Point mutations in a minibinder against a C-type lysozyme inhibitor domain-containing protein

The target is a C-type lysozyme inhibitor domain-containing protein from Alphaproteobacteria.

Target sequence, which may cover a single domain: MKSRLFVATIISLLGSGWAVAEDAPVTYQCEVSAQQSDSSQSAPFSIEIRGAAVKLSNVSALDGNFSLIRKNDAFYVFKNKKNQGGNLNRSTGAVELYAVNAASHQMTVSINGACVEQK

Starting binder sequence: SEEEYIEELLEYLLRILRVGDDPEFRDYLREQIRRNDFMRSIIRDDADIDDDLRDAVRYFRLRVRRDFEELIQ

All structures and binding outcomes described here are computed predictions, not measurements.

The binder with F38→A is predicted to be a far weaker hit than the starting design, which serves as the reference until a better design replaces it. Binder F38, in helix 3, rests against target F75, V77 and N87. With alanine there, no reliable binding mode emerges, which suggests that the fit of the phenyl ring against this largely hydrophobic patch helps anchor the binder.

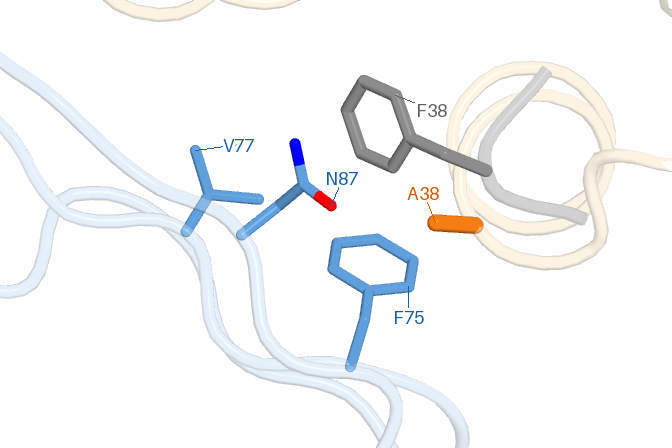
Binder mutation F38→A beside target F75, V77 and N87, with the old side chain in gray, the new one in orange and target residues in blue. These views use one predicted model apiece and draw its polar contacts as dashes; the description keeps to bonds found in a majority of the models.

For the Y59→F variant, predicted binding to the target deteriorates. Binder Y59, in helix 4, lies against target E96, Y98, M107 and S110 and forms a hydrogen bond with S110. Phenylalanine keeps this packing but lacks the hydroxyl, so the hydrogen bond disappears, and binder L62 also loses contact with target H105. The hydroxyl appears to add something the ring alone cannot supply, and tyrosine is retained.

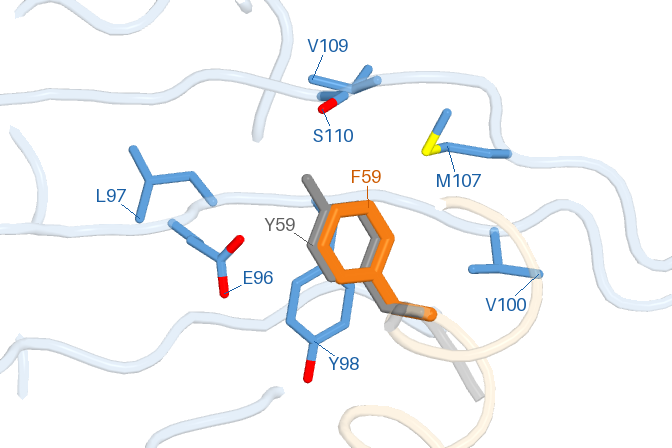
Binder mutation Y59→F, with target residues including E96, Y98, M107 and S110.

The mutation F38→V is predicted to weaken binding greatly relative to the reference. In place of the helix 3 contacts with target F75, V77 and N87, the model gives no dependable placement of the binder. Valine is nonpolar but short and branched close to the backbone, so hydrophobic character alone seems insufficient at this position. The mutation is discarded.

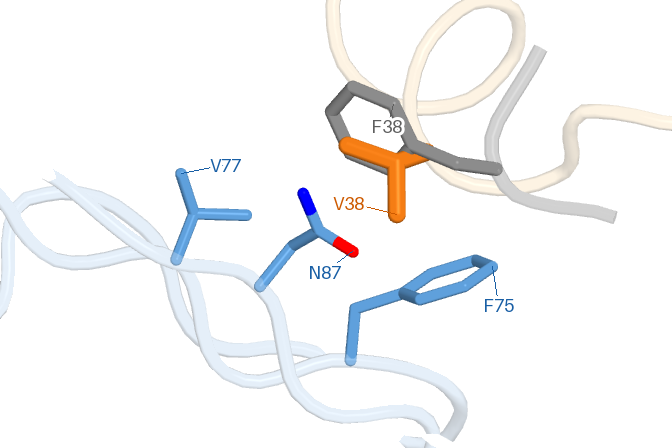
Binder mutation F38→V, with target F75, V77 and N87.

If R58→L is tested, it is expected to come out far ahead of the reference. Binder R58, in helix 4, only grazes target V100, whereas leucine settles against both V100 and A102. These small nonpolar residues probably suit a compact hydrocarbon side chain better than a long, charged one. Elsewhere, binder R44 gains a salt bridge with target D73, and binder D55 gains packing and a hydrogen bond with target N83. This design becomes the reference, and L58 is carried forward.

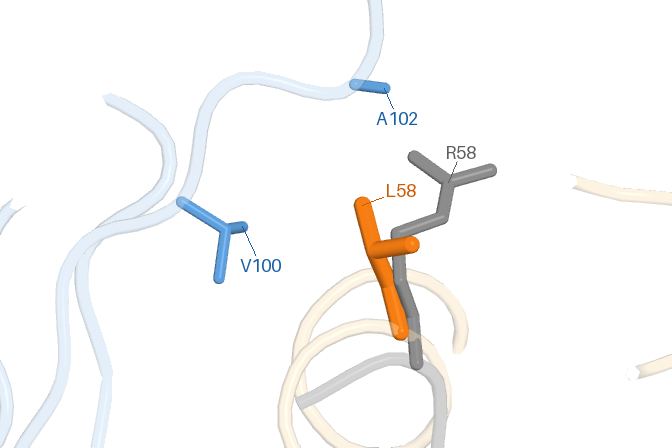
Binder mutation R58→L, with target V100 and A102.

The F38→Y mutant is classified, by prediction, as strongly affinity-reducing. Tyrosine keeps the ring that meets target F75, V77 and N87, yet the complex can no longer be modelled with confidence. The added hydroxyl may crowd the site or be buried without a partner. Together with the alanine and valine results, this points to a site matched to both the size and the nonpolar nature of phenylalanine, which stays.

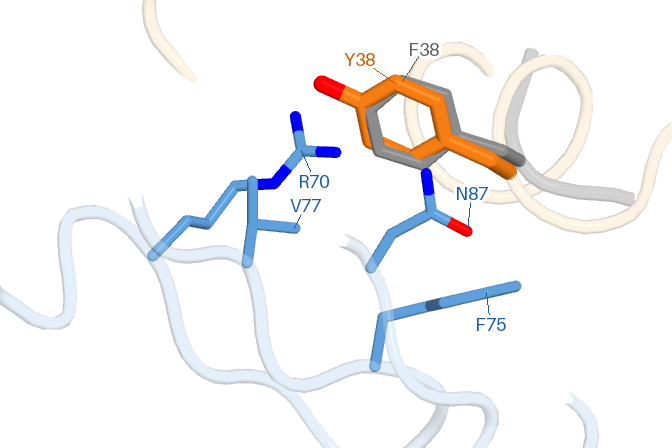
Binder mutation F38→Y, with target R70, F75, V77 and N87.

The binder with L58→V is predicted to be a hit comparable to the reference. Valine still lies against target V100 but no longer reaches A102, while binder L17 gains a backbone hydrogen bond with target H105. Nonpolar contact with V100 may therefore be the main requirement at position 58, although the new hydrogen bond could be offsetting a small loss. The reference keeps leucine.

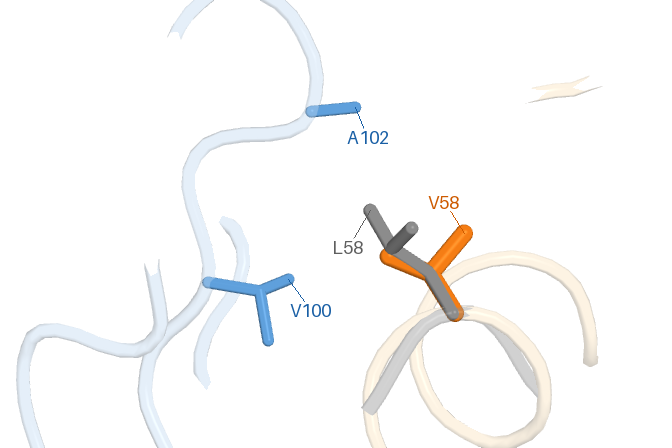
Binder mutation L58→V, with target V100 and A102.

For the A56→L variant, computed binding deteriorates sharply. Binder A56, in helix 4, sits close enough to target Y98 to form a backbone hydrogen bond with it. Leucine makes side-chain contact with target V77 and Y98, but the hydrogen bond is lost and binder Y59 parts from target E96. The likely explanation is that the extra bulk keeps the helix from seating closely on the target's strands. Alanine is kept.

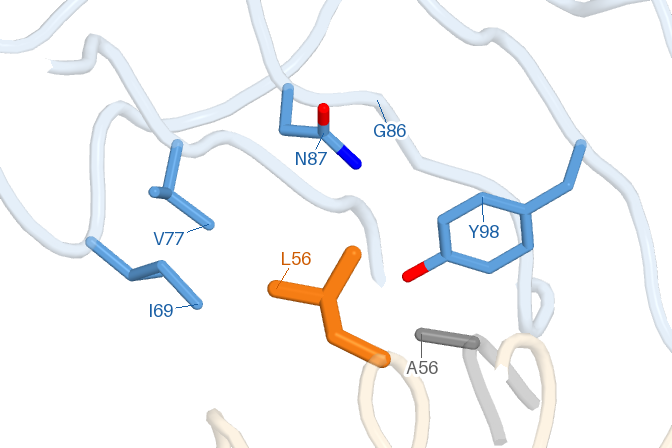
Binder mutation A56→L, with target residues including I69, V77, N87 and Y98.

With the mutation Y59→V, the prediction is for weakened binding relative to the reference. Binder Y59 here spans target E96, Y98, V100, M107 and S110, while valine touches only Y98 and M107. Binder R63 picks up a hydrogen bond to target S110 as position 59 loses its own, but binder D55 disengages from target N83 and V100. A short side chain apparently cannot cover this broad stretch of sheet, and the reference stands.

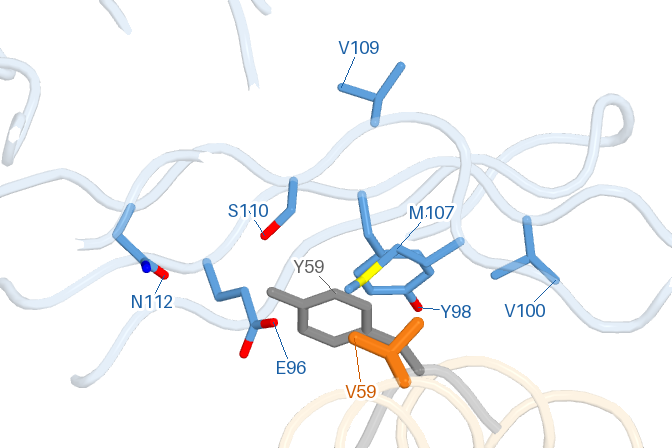
Binder mutation Y59→V, with target residues including E96, Y98, V100, M107 and S110.

If Y59→L is tested, it is predicted to fall far behind the reference. Leucine retains contact with target Y98 and V100 but gives up E96, M107 and S110, and the binder shifts on the target. Binder D55 leaves target N83 and V100 and comes to rest against K79, while binder R63 forms a hydrogen bond with target N112. Across the replacements at position 59, tyrosine's flat ring and hydroxyl together seem to hold helix 4 in place best, and Y59 remains.

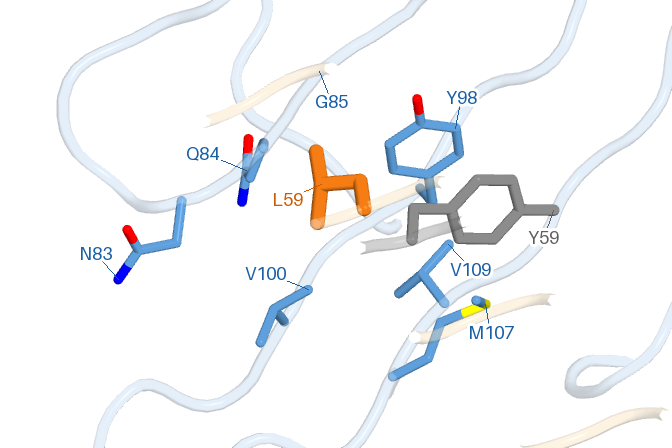
Binder mutation Y59→L, with target residues including N83, Y98, V100 and M107.

The R44→Y mutant is predicted to be roughly affinity-neutral. Binder R44, in helix 3, forms a salt bridge with D73 in a target loop, whereas tyrosine makes no lasting contact with the target. The bridge thus seems to contribute little, as is common for ion pairs that compete with water, and is unlikely to account for the earlier gain from R58→L. The reference is unchanged.

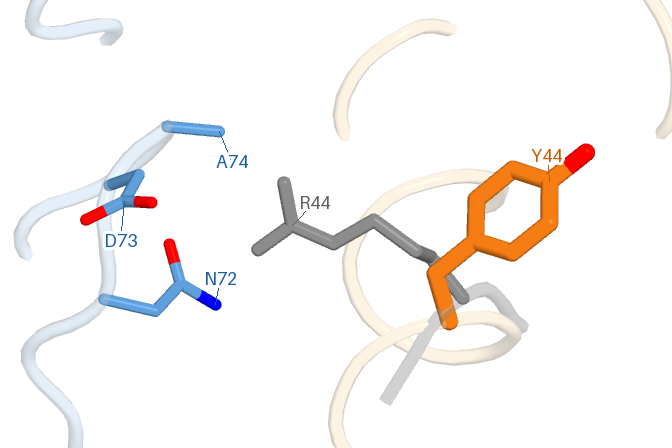
Binder mutation R44→Y, with target N72, D73 and A74.

The binder with D52→A is modelled as a far weaker hit than the reference. Binder D52 lies in the loop just before helix 4 and touches target I69, and the alanine variant finds no well-defined position on the target. That modest contact does not explain so large a loss. Aspartate often caps the start of a helix, so a structural role is possible, though unproven. D52 is retained.

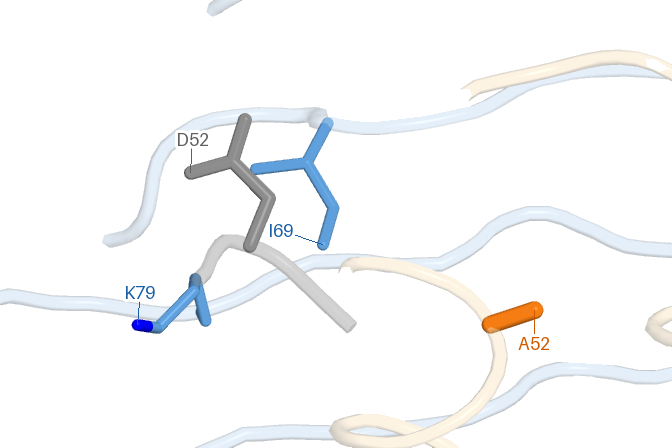
Binder mutation D52→A, superimposed on the reference pose, with target I69 and K79.

For the R63→W variant, binding is expected to deteriorate severely. Binder R63, in helix 4, forms a salt bridge with target E96 in the reference, and with tryptophan the bound arrangement becomes uncertain. A rigid, neutral ring cannot balance the glutamate's charge and may also be hard to accommodate where a flexible chain fits. The mutation is not carried forward.

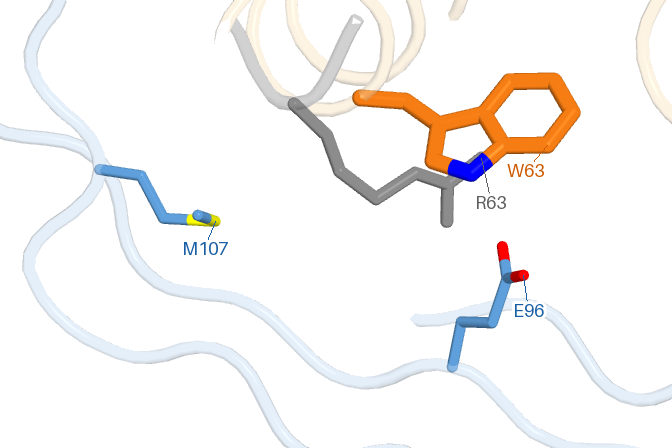
Binder mutation R63→W, with target E96 and M107.

The mutation D55→G leaves predicted binding about unchanged relative to the reference. Binder D55, near the start of helix 4, has a salt bridge with target K79, a hydrogen bond with N83, and packing against N83 and V100. Glycine only brushes target Y98 and V100. The aspartate's interactions appear to bring little net benefit, perhaps because they barely repay the cost of stripping water from the carboxylate. The reference stays as it is.

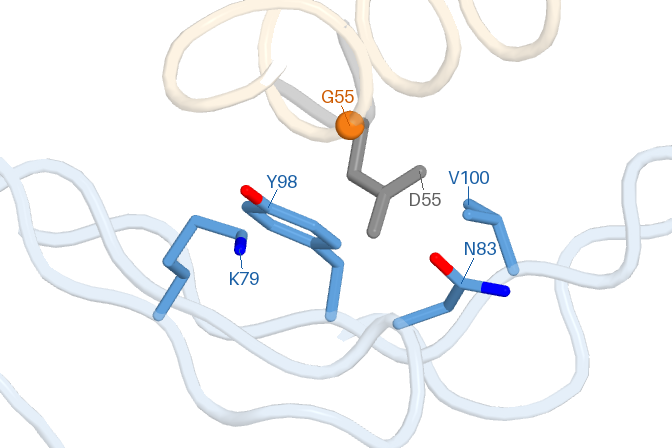
Binder mutation D55→G, with target K79, N83, Y98 and V100.

If R63→Y is tested, it is expected to come out far behind the reference. Tyrosine cannot reproduce the salt bridge from binder R63 to target E96, and no convincing complex is obtained. The matching results for tyrosine and tryptophan suggest a need for arginine's charge or its flexibility, although these designs do not separate the two. Arginine is kept.

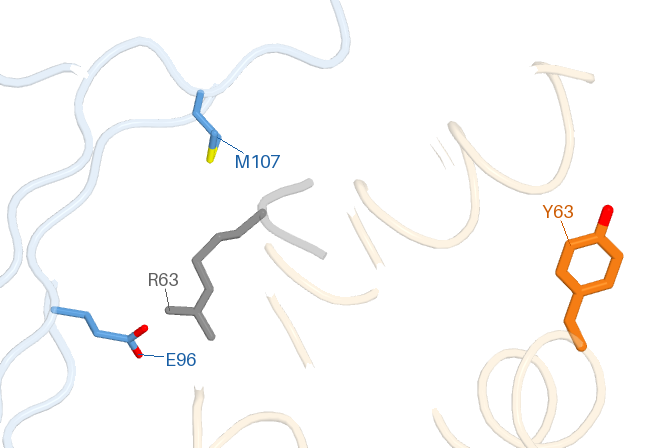
Binder mutation R63→Y, superimposed on the reference pose, with target E96 and M107.

The L17→G mutant is computed to be about affinity-neutral. Binder L17, in a loop, leans on target H105, which glycine scarcely reaches. The neighbouring binder residue I16 gains a backbone hydrogen bond with H105, and the salt bridge between binder R44 and target D73 is lost. The leucine side chain seems dispensable, possibly because the backbone can engage the histidine instead. The mutation is not adopted.

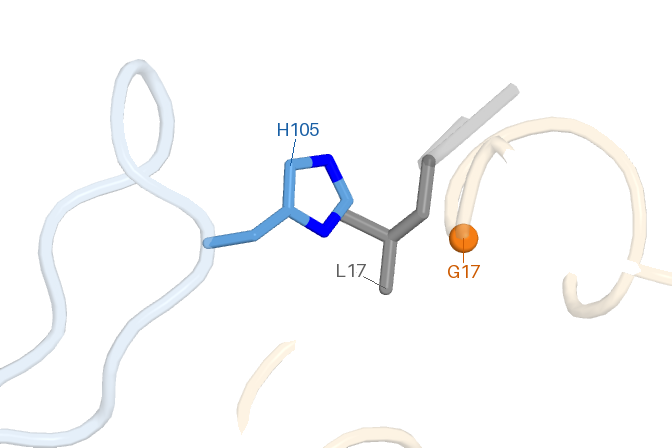
Binder mutation L17→G, with target H105.

The binder with R66→W is predicted to be a hit on a par with the reference. Binder R66, further along helix 4, lies against target M107, and tryptophan does the same. The flexible methionine can presumably accept either the aliphatic part of arginine or an indole ring, in contrast to the intolerance of aromatic residues at binder position 63. The reference keeps R66.

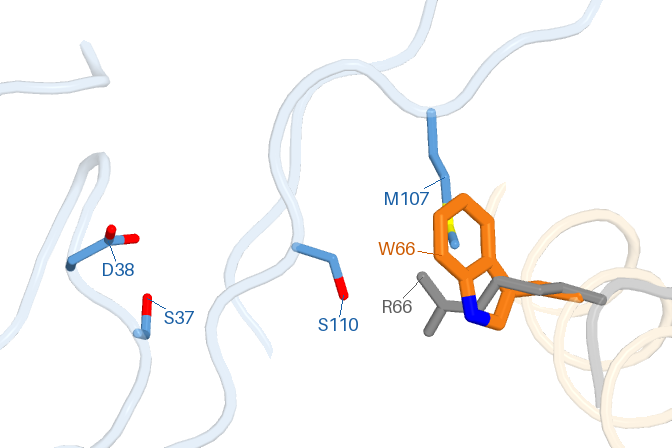
Binder mutation R66→W, with target S37, D38, M107 and S110.

For the D55→P variant, predicted binding to the target improves. Proline gives up the aspartate's salt bridge with target K79, its hydrogen bond with N83 and its contact with V100, and instead sets its ring against K79 and N83. Position 55 falls in the first turn of binder helix 4, where proline is usually well tolerated. Since glycine also removes the charge but brings no gain, the benefit plausibly comes from the ring's packing or a stiffer helix start. This design becomes the reference.

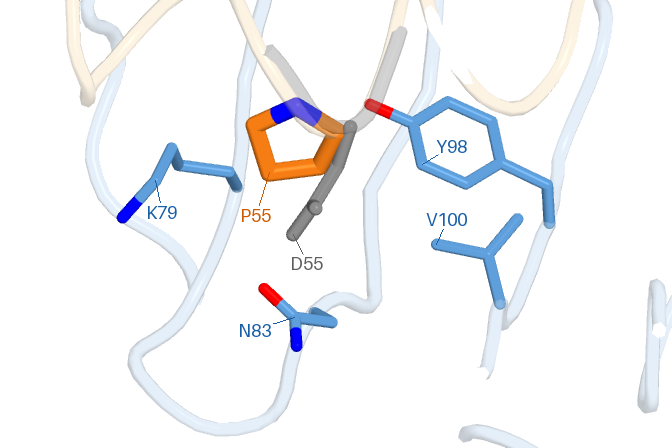
Binder mutation D55→P, with target K79, N83, Y98 and V100.

The best design overall carries R58→L and D55→P. It is predicted to bind far better than the starting design, and its interface is modelled with confidence.

Final binder sequence: SEEEYIEELLEYLLRILRVGDDPEFRDYLREQIRRNDFMRSIIRDDADIDDDLRPAVLYFRLRVRRDFEELIQ

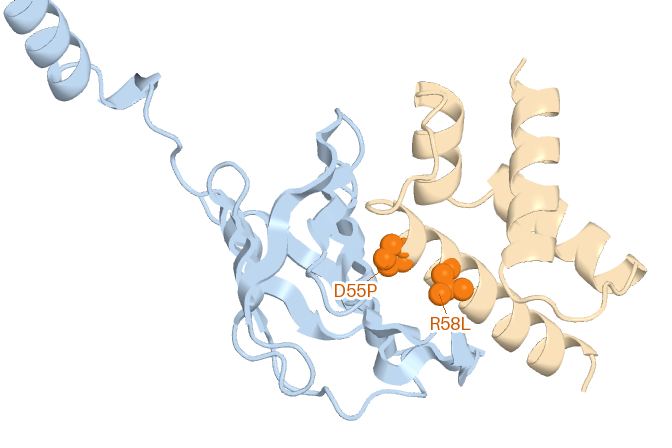
The whole final complex, with the target in pale blue, the binder in pale orange and the side chains introduced by R58→L and D55→P as orange spheres.

The predictions favor a binder that lays helices 3 and 4 closely across the target's strands. Two aromatic binder residues appear to carry the interface: F38 against target F75, V77 and N87, and Y59 across target E96, Y98, V100 and M107, with a hydrogen bond to S110. They are supported by aspartate at binder position 52, a small alanine at 56 beside target Y98, and arginine at 63 opposite target E96. The predicted gains come from an aliphatic residue at binder position 58 facing target V100, where leucine and valine perform alike, and from proline at 55 against target K79 and N83.

Binder positions 17, 44 and 66 each tolerate the one replacement tried, and the salt bridges from binder positions 44 and 55 appear expendable. The predictions disfavor shrinking binder F38 or adding a hydroxyl to it, removing the hydroxyl or ring of Y59, placing a bulky residue at 56, trimming D52 to alanine, restoring arginine at 58, and exchanging R63 for an aromatic residue.